Reading a nanobody interface, substitution by substitution

Our target is an ABM domain-containing protein from Bacteroidota, possibly a single domain of it: MSTTAEIICVAAEWRTRPEHVDTICRLMREAATAVRAHEPGNLLYVAHQDPKDPAHFLFYEQYANQAALDAHVASAHYKELVAAQIVPLLTERNVTLYRLLA

Our starting binder is this nanobody, numbered sequentially along its chain: EVQLVESGGGLVQPGGSLRLSCAASGFTVSTSIMAWFRQAPGKEREFVAESIRADLISYGASVVGRFTMSRDDSKNTVYLQMNSLRAEDTAVYYCAAFPSVSPTTALLYWGQGTLVTVSS

Backbone model:
Amino acid sequence: MSTTAEIICVAAEWRTRPEHVDTICRLMREAATAVRAHEPGNLLYVAHQDPKDPAHFLFYEQYANQAALDAHVASAHYKELVAAQIVPLLTERNVTLYRLLA
Amino acid sequence: EVQLVESGGGLVQPGGSLRLSCAASGFTVSTSIMAWFRQAPGKEREFVAESIRADLISYGASVVGRFTMSRDDSKNTVYLQMNSLRAEDTAVYYCAAFPSVSPTTALLYWGQGTLVTVSS
Repeated sequence: MSTTAEIICVAAEWRTRPEHVDTICRLMREAATAVRAHEPGNLLYVAHQDPKDPAHFLFYEQYANQAALDAHVASAHYKELVAAQIVPLLTERNVTLYRLLA
Repeated sequence: EVQLVESGGGLVQPGGSLRLSCAASGFTVSTSIMAWFRQAPGKEREFVAESIRADLISYGASVVGRFTMSRDDSKNTVYLQMNSLRAEDTAVYYCAAFPSVSPTTALLYWGQGTLVTVSS
């Protein structure tokens, strides 16, 4: 079997209600810390807050391959922080996958 | 108009199986993020499963290995197959969606819920 790496890029765009902004910021920082500590297949995991709209956020992520992305969504920290706590507080959520071009 | 209609709830014995359905209208399931949550009486809402894509699915720790989420694009419907049911699975189960109805709008929508009771 070939083990050729294929980098998967993820843009996860989120919007929340104003009263949840501080909570989302804290959870996004915790998620970033956990990903860096526990996911060897994650190559990049960066949280962004829109300077014109504090309730609007972006995670930009890169994974070495599909198995690494699968491991991310199966991880305890994803389930406990993102799926269980962040997602129910969001009013909008878009997730777009890209291949690395340059 | 976005709508989510859950069905398939009911009374089942411990160890039994049940299949929940969530029929979607007003948007296309295959291009949307779909999820299941549940809420037992007196408890906070608990994450059960989410499908970011048909091939990218995550499960709550309490249900992994027992529950399977799937989609049927031809019926614009998602399912939750629940096996090896236990008393602690008793809850109202909610379908949730972030539909791709617009390039700039993927608002969170919830269904009305369907009750699952696991009891002898």

The structures and binding effects we discuss are all inferred by computation, not observed by experiment.

For the binder carrying F98T/L107H, predicted association with the target is disfavored relative to the starting design. Both positions lie in CDR3, where F98 rests against the target's V87, L90, E92 and R93, and L107 against its E92. The mutant has no reliable bound model, but a small threonine probably cannot cover the surface that the ring does. We keep the start as our working design.

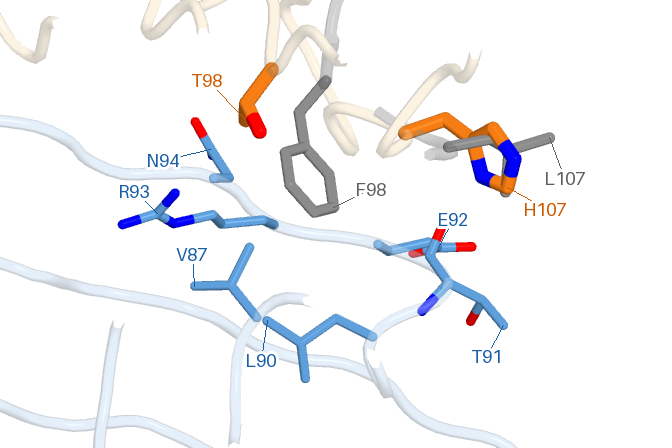
F98T/L107H beside target V87, L90, E92 and R93, with old side chains in gray, new ones in orange and target residues in blue. Dashes in these pictures mark polar contacts in a single prediction; some don't hold up in repeat predictions, and the text doesn't count them.

Taken as a pair, Y59F/A106I appears to disfavor predicted binding. Y59 in CDR2 hydrogen-bonds to the target's K79, and A106 in CDR3 to its R93, both through the binder's backbone. New side chains could in principle preserve such bonds, yet the mutant's placement is uncertain. Perhaps the branched isoleucine crowds the backbone pairing.

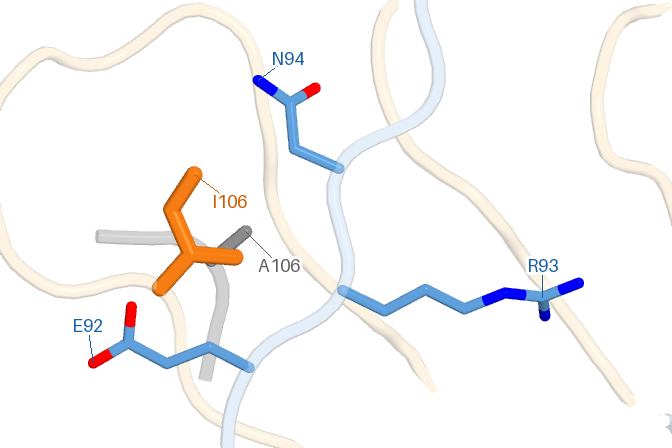
A106I beside target E92, R93 and N94.

Predicted affinity following F98H/L107F turns out much lower, with no dependable model of the complex. Histidine keeps a ring at binder position 98, but a smaller, more polar one, which may suit the target's V87 and L90 poorly. Phenylalanine meanwhile adds bulk where L107 meets the target's E92. Either could be responsible.

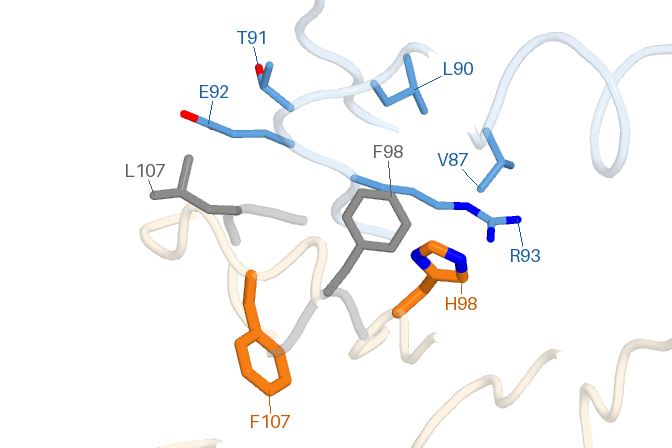
F98H/L107F beside target V87, L90, E92 and R93.

When S58N/L107P is introduced into the working design, predicted binding is greatly weakened. S58 in CDR2 hydrogen-bonds to the backbone of the target's V73 and lies against V73 and Y78, a spot where asparagine may be too long. Proline could distort CDR3 between A106 and L108, which both bond to the target's backbone. These are only inferences, since the mutant cannot be placed reliably.

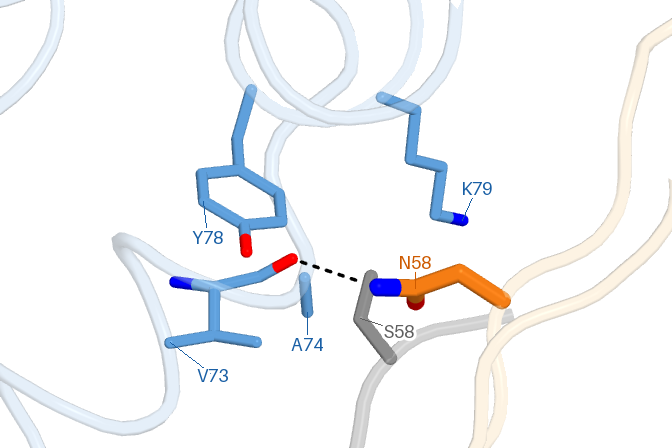
S58N beside target V73, Y78 and K79.

For the binder carrying L56S/L108I, predicted association is strongly disfavored, and the bound geometry is unresolved. L56 in CDR2 covers the target's helical residues L69 and V73, a hydrophobic contact that serine is ill equipped to replace. L108 in CDR3 pairs backbone to backbone with the target's T91, and isoleucine might disturb that fit.

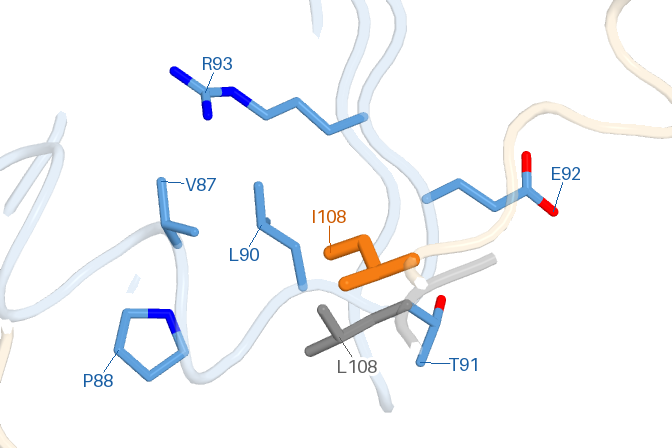
L108I beside target L90, T91 and E92.

Taken together, S100R/L107R appears to favor predicted binding. In CDR3, S100 makes no lasting target contact, whereas the longer R100 reaches the target's N94 with a hydrogen bond. R107 gives up leucine's packing against the target's E92 and only grazes T91 and E92. The new bond is a plausible source of the gain, and positive charge near that glutamate may help, though we cannot separate the two. This becomes the working design.

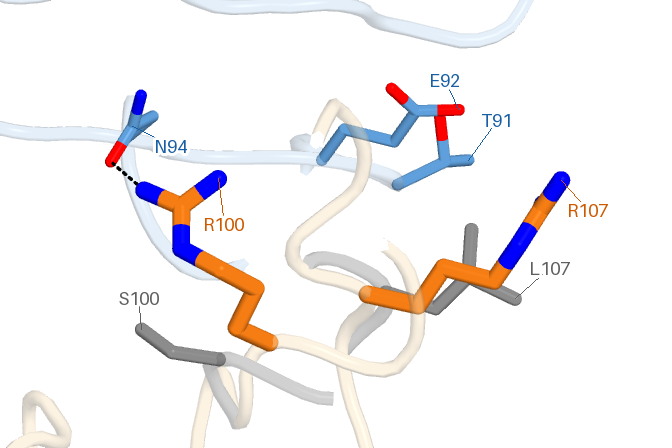
S100R/L107R beside target T91, E92 and N94.

Predicted affinity following A106T/L108F turns out lower. In CDR3, T106 still hydrogen-bonds to the backbone of the target's R93, and now leans on R93 and N94. F108 retains the backbone bond to the target's T91 and adds packing there. So we gain contact and still lose ground, which the contacts alone do not explain. A106 and L108 stay.

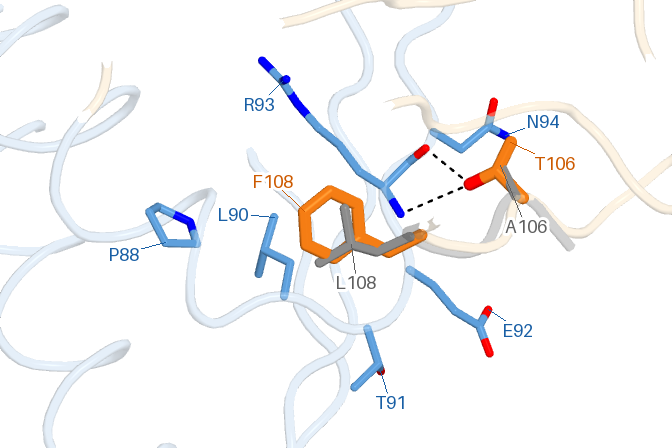
A106T/L108F beside target T91, R93 and N94.

When E50I/L56M is introduced into the working design, predicted binding is sharply weakened, leaving no trustworthy pose. E50 in CDR2 forms a salt bridge with the target's R93 and a hydrogen bond with its Y78, and isoleucine can make neither. That is the likelier cost, although methionine may also fit the target's L69 and V73 less neatly than leucine.

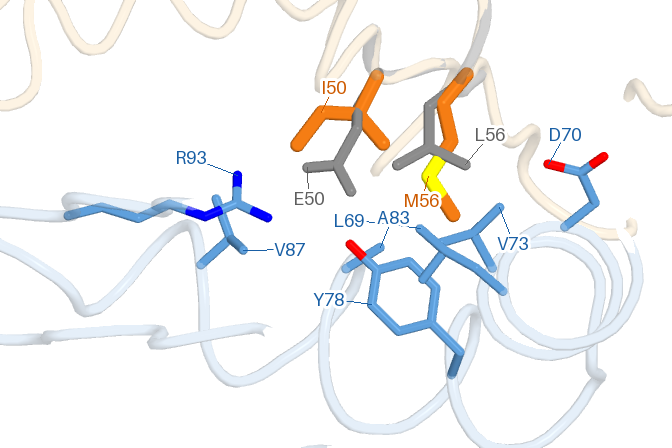
E50I/L56M laid onto the earlier design's pose, beside target L69, V73, Y78 and R93.

For the binder carrying I33L/R107Y, predicted association is strongly disfavored relative to the working design. I33 in CDR1 sits against the target's strand residues R93 and V95. Leucine is the same size but branches differently, while tyrosine removes the binder's positive charge near the target's E92. Without a credible model of this complex, we cannot tell whether shape or charge matters more.

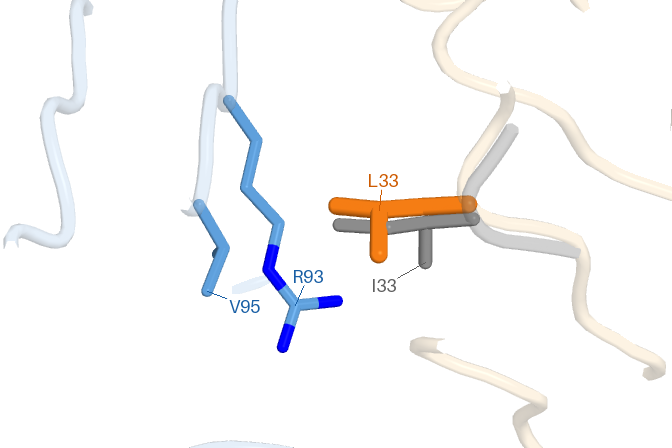
I33L beside target R93 and V95.

Taken as a pair, E50Y/D55R appears to disfavor predicted binding heavily, and yields no convincing placement. In CDR2, D55 only brushes the target's D70, so an arginine there looks reasonable on charge alone. But tyrosine at binder position 50, like isoleucine before it, cannot form the salt bridge to the target's R93. Both results are consistent with a need for that carboxylate.

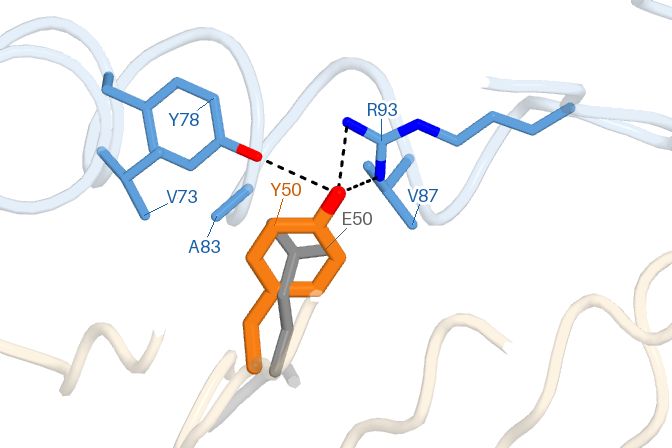
E50Y beside target V73, Y78 and R93.

Predicted affinity following L56K/L108Y turns out much lower, and the mutant's position on the target is unclear. Lysine brings a charge to the target's hydrophobic L69 and V73, in place of leucine's compact branch. Tyrosine puts a large ring where the binder's backbone pairs with the target's T91. Either may cost us, and both leucines remain.

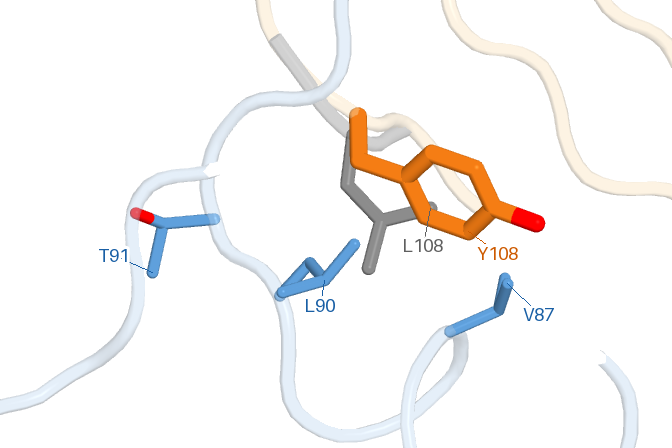
L56K/L108Y, shown at L108Y and laid onto the earlier design's pose, beside target V87, L90 and T91.

When I52V/R100K is introduced into the working design, predicted binding is weakened. The binder also adopts a different pose. In CDR2, I52 lightly touches the target's V73, Y78, R93 and V95, whereas V52 settles against V73. In CDR3, K100 keeps the charge but loses arginine's hydrogen bond to the target's N94. Charge alone may not suffice there, though the changed pose complicates that reading.

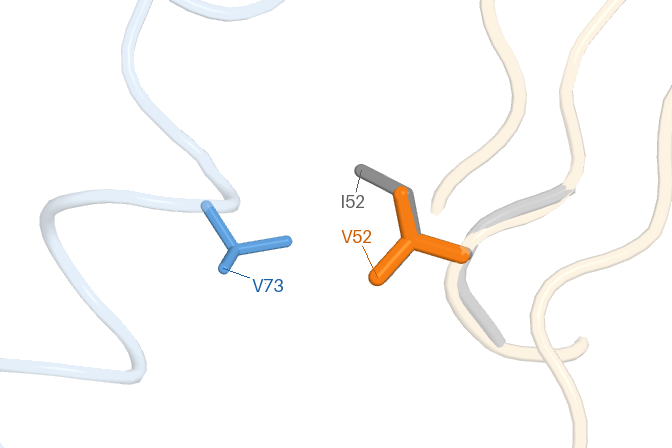
I52V beside target V73, with the old binder laid onto the new pose.

For the binder carrying R53L/S58M, predicted association is strongly disfavored, with no well-defined complex. In CDR2, R53 lies against the target's L97, a neighbor that leucine should suit chemically. Methionine, however, removes the S58 hydroxyl that can bond to the backbone of the target's V73, and needs more room. I suspect position 58, since the asparagine mutant also fares badly, but neither is tested alone.

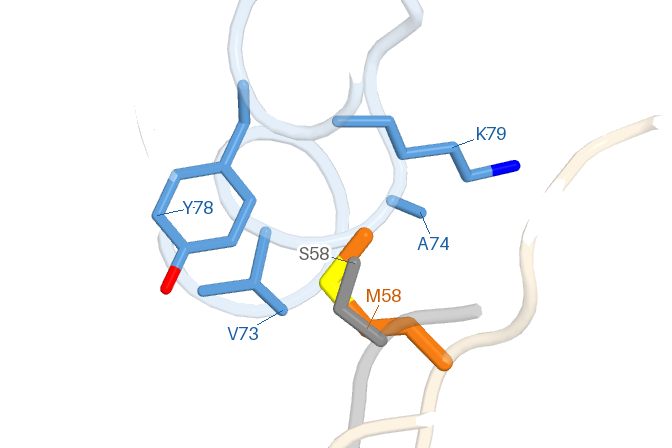
S58M beside target V73, Y78 and K79.

Taken together, R53F/A54P appears to favor predicted binding. Where R53 reaches only the target's L97, F53 covers both V95 and L97, plausibly because a broad hydrophobic ring matches this pair of strand residues. Its CDR2 neighbor at position 54 makes no persistent target contact as alanine or proline, though proline may stiffen the loop. We carry both substitutions into the working design.

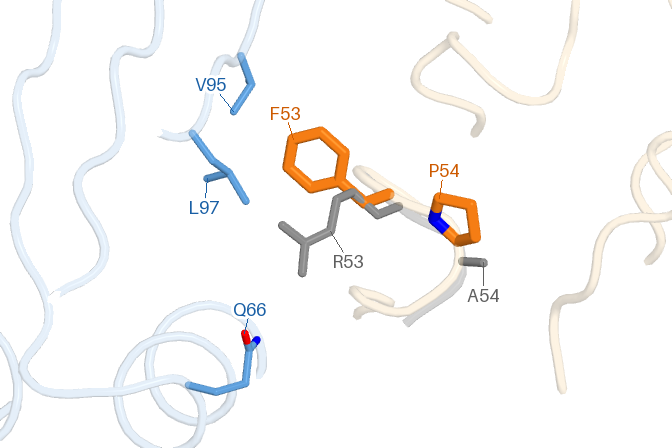
R53F/A54P beside target Q66, V95 and L97.

Predicted affinity following M34V/P99A turns out much higher. Yet neither position 34 in CDR1 nor position 99 in CDR3 holds a steady target contact, before or after, so contacts do not explain the gain. Notice that they adjoin the binder's I33, F98 and R100. They may help those residues sit well, but that is conjecture. Both join the working design.

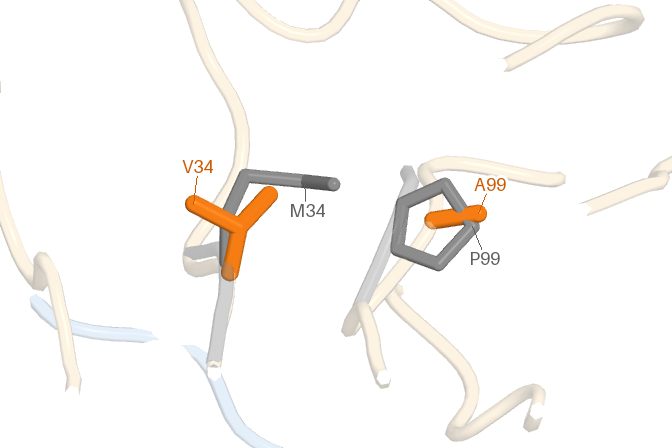
M34V/P99A, with no target residue close enough to be drawn.

When L56M/F98K is introduced into the working design, predicted binding is greatly weakened, and no reliable pose emerges. Lysine replaces the ring that spans the target's V87, L90, E92 and R93 with a flexible, charged chain, probably a poor partner for the valine and leucine. Methionine again alters the binder's contact with the target's L69 and V73. We retain L56 and F98.

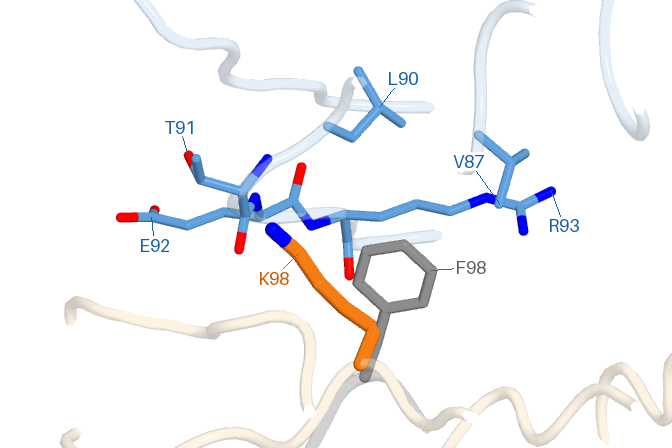
F98K laid onto the earlier design's pose, beside target V87, L90, E92 and R93.

Our best design, then, carries M34V/R53F/A54P/P99A/S100R/L107R. Its modelled interface is confident, and its predicted binding is far better than that of the start: EVQLVESGGGLVQPGGSLRLSCAASGFTVSTSIVAWFRQAPGKEREFVAESIFPDLISYGASVVGRFTMSRDDSKNTVYLQMNSLRAEDTAVYYCAAFARVSPTTARLYWGQGTLVTVSS

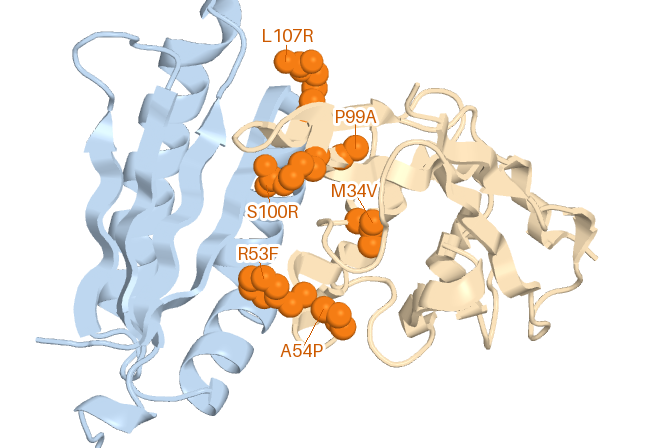
The whole final complex, with the target in pale blue, the binder in pale orange and the side chains that differ from the start as orange spheres.

So what does this target want? Along its strand, the predictions favor backbone pairing, from the binder's A106 to the target's R93 and from L108 to T91, with no added bulk at either position. They favor an acid at binder position 50 for the target's R93 and Y78, a small hydroxyl at 58 for the backbone of its V73, and arginine at 100 for its N94. The binder's backbone also bonds from T104 to the target's N94 and from Y59 to its K79.

Around those bonds, the predictions favor well-fitted hydrophobic side chains: the binder's F98 over the target's V87 and L90, L56 on L69 and V73, F53 on V95 and L97, and I33 and I52 against V95. The nanobody's framework contributes too, with F37, R45 and W110 against the target's P88, and F47 against its K79, A83 and A84. Outside the firm contacts, the favored binder has V34, P54, A99 and R107.

The predictions argue against removing the binder's acid at 50, enlarging its serine at 58, putting polar or charged groups at 56 or 98, and assuming that a similar side chain will do. Since every mutant changes two positions, these preferences remain inferences about each residue's share.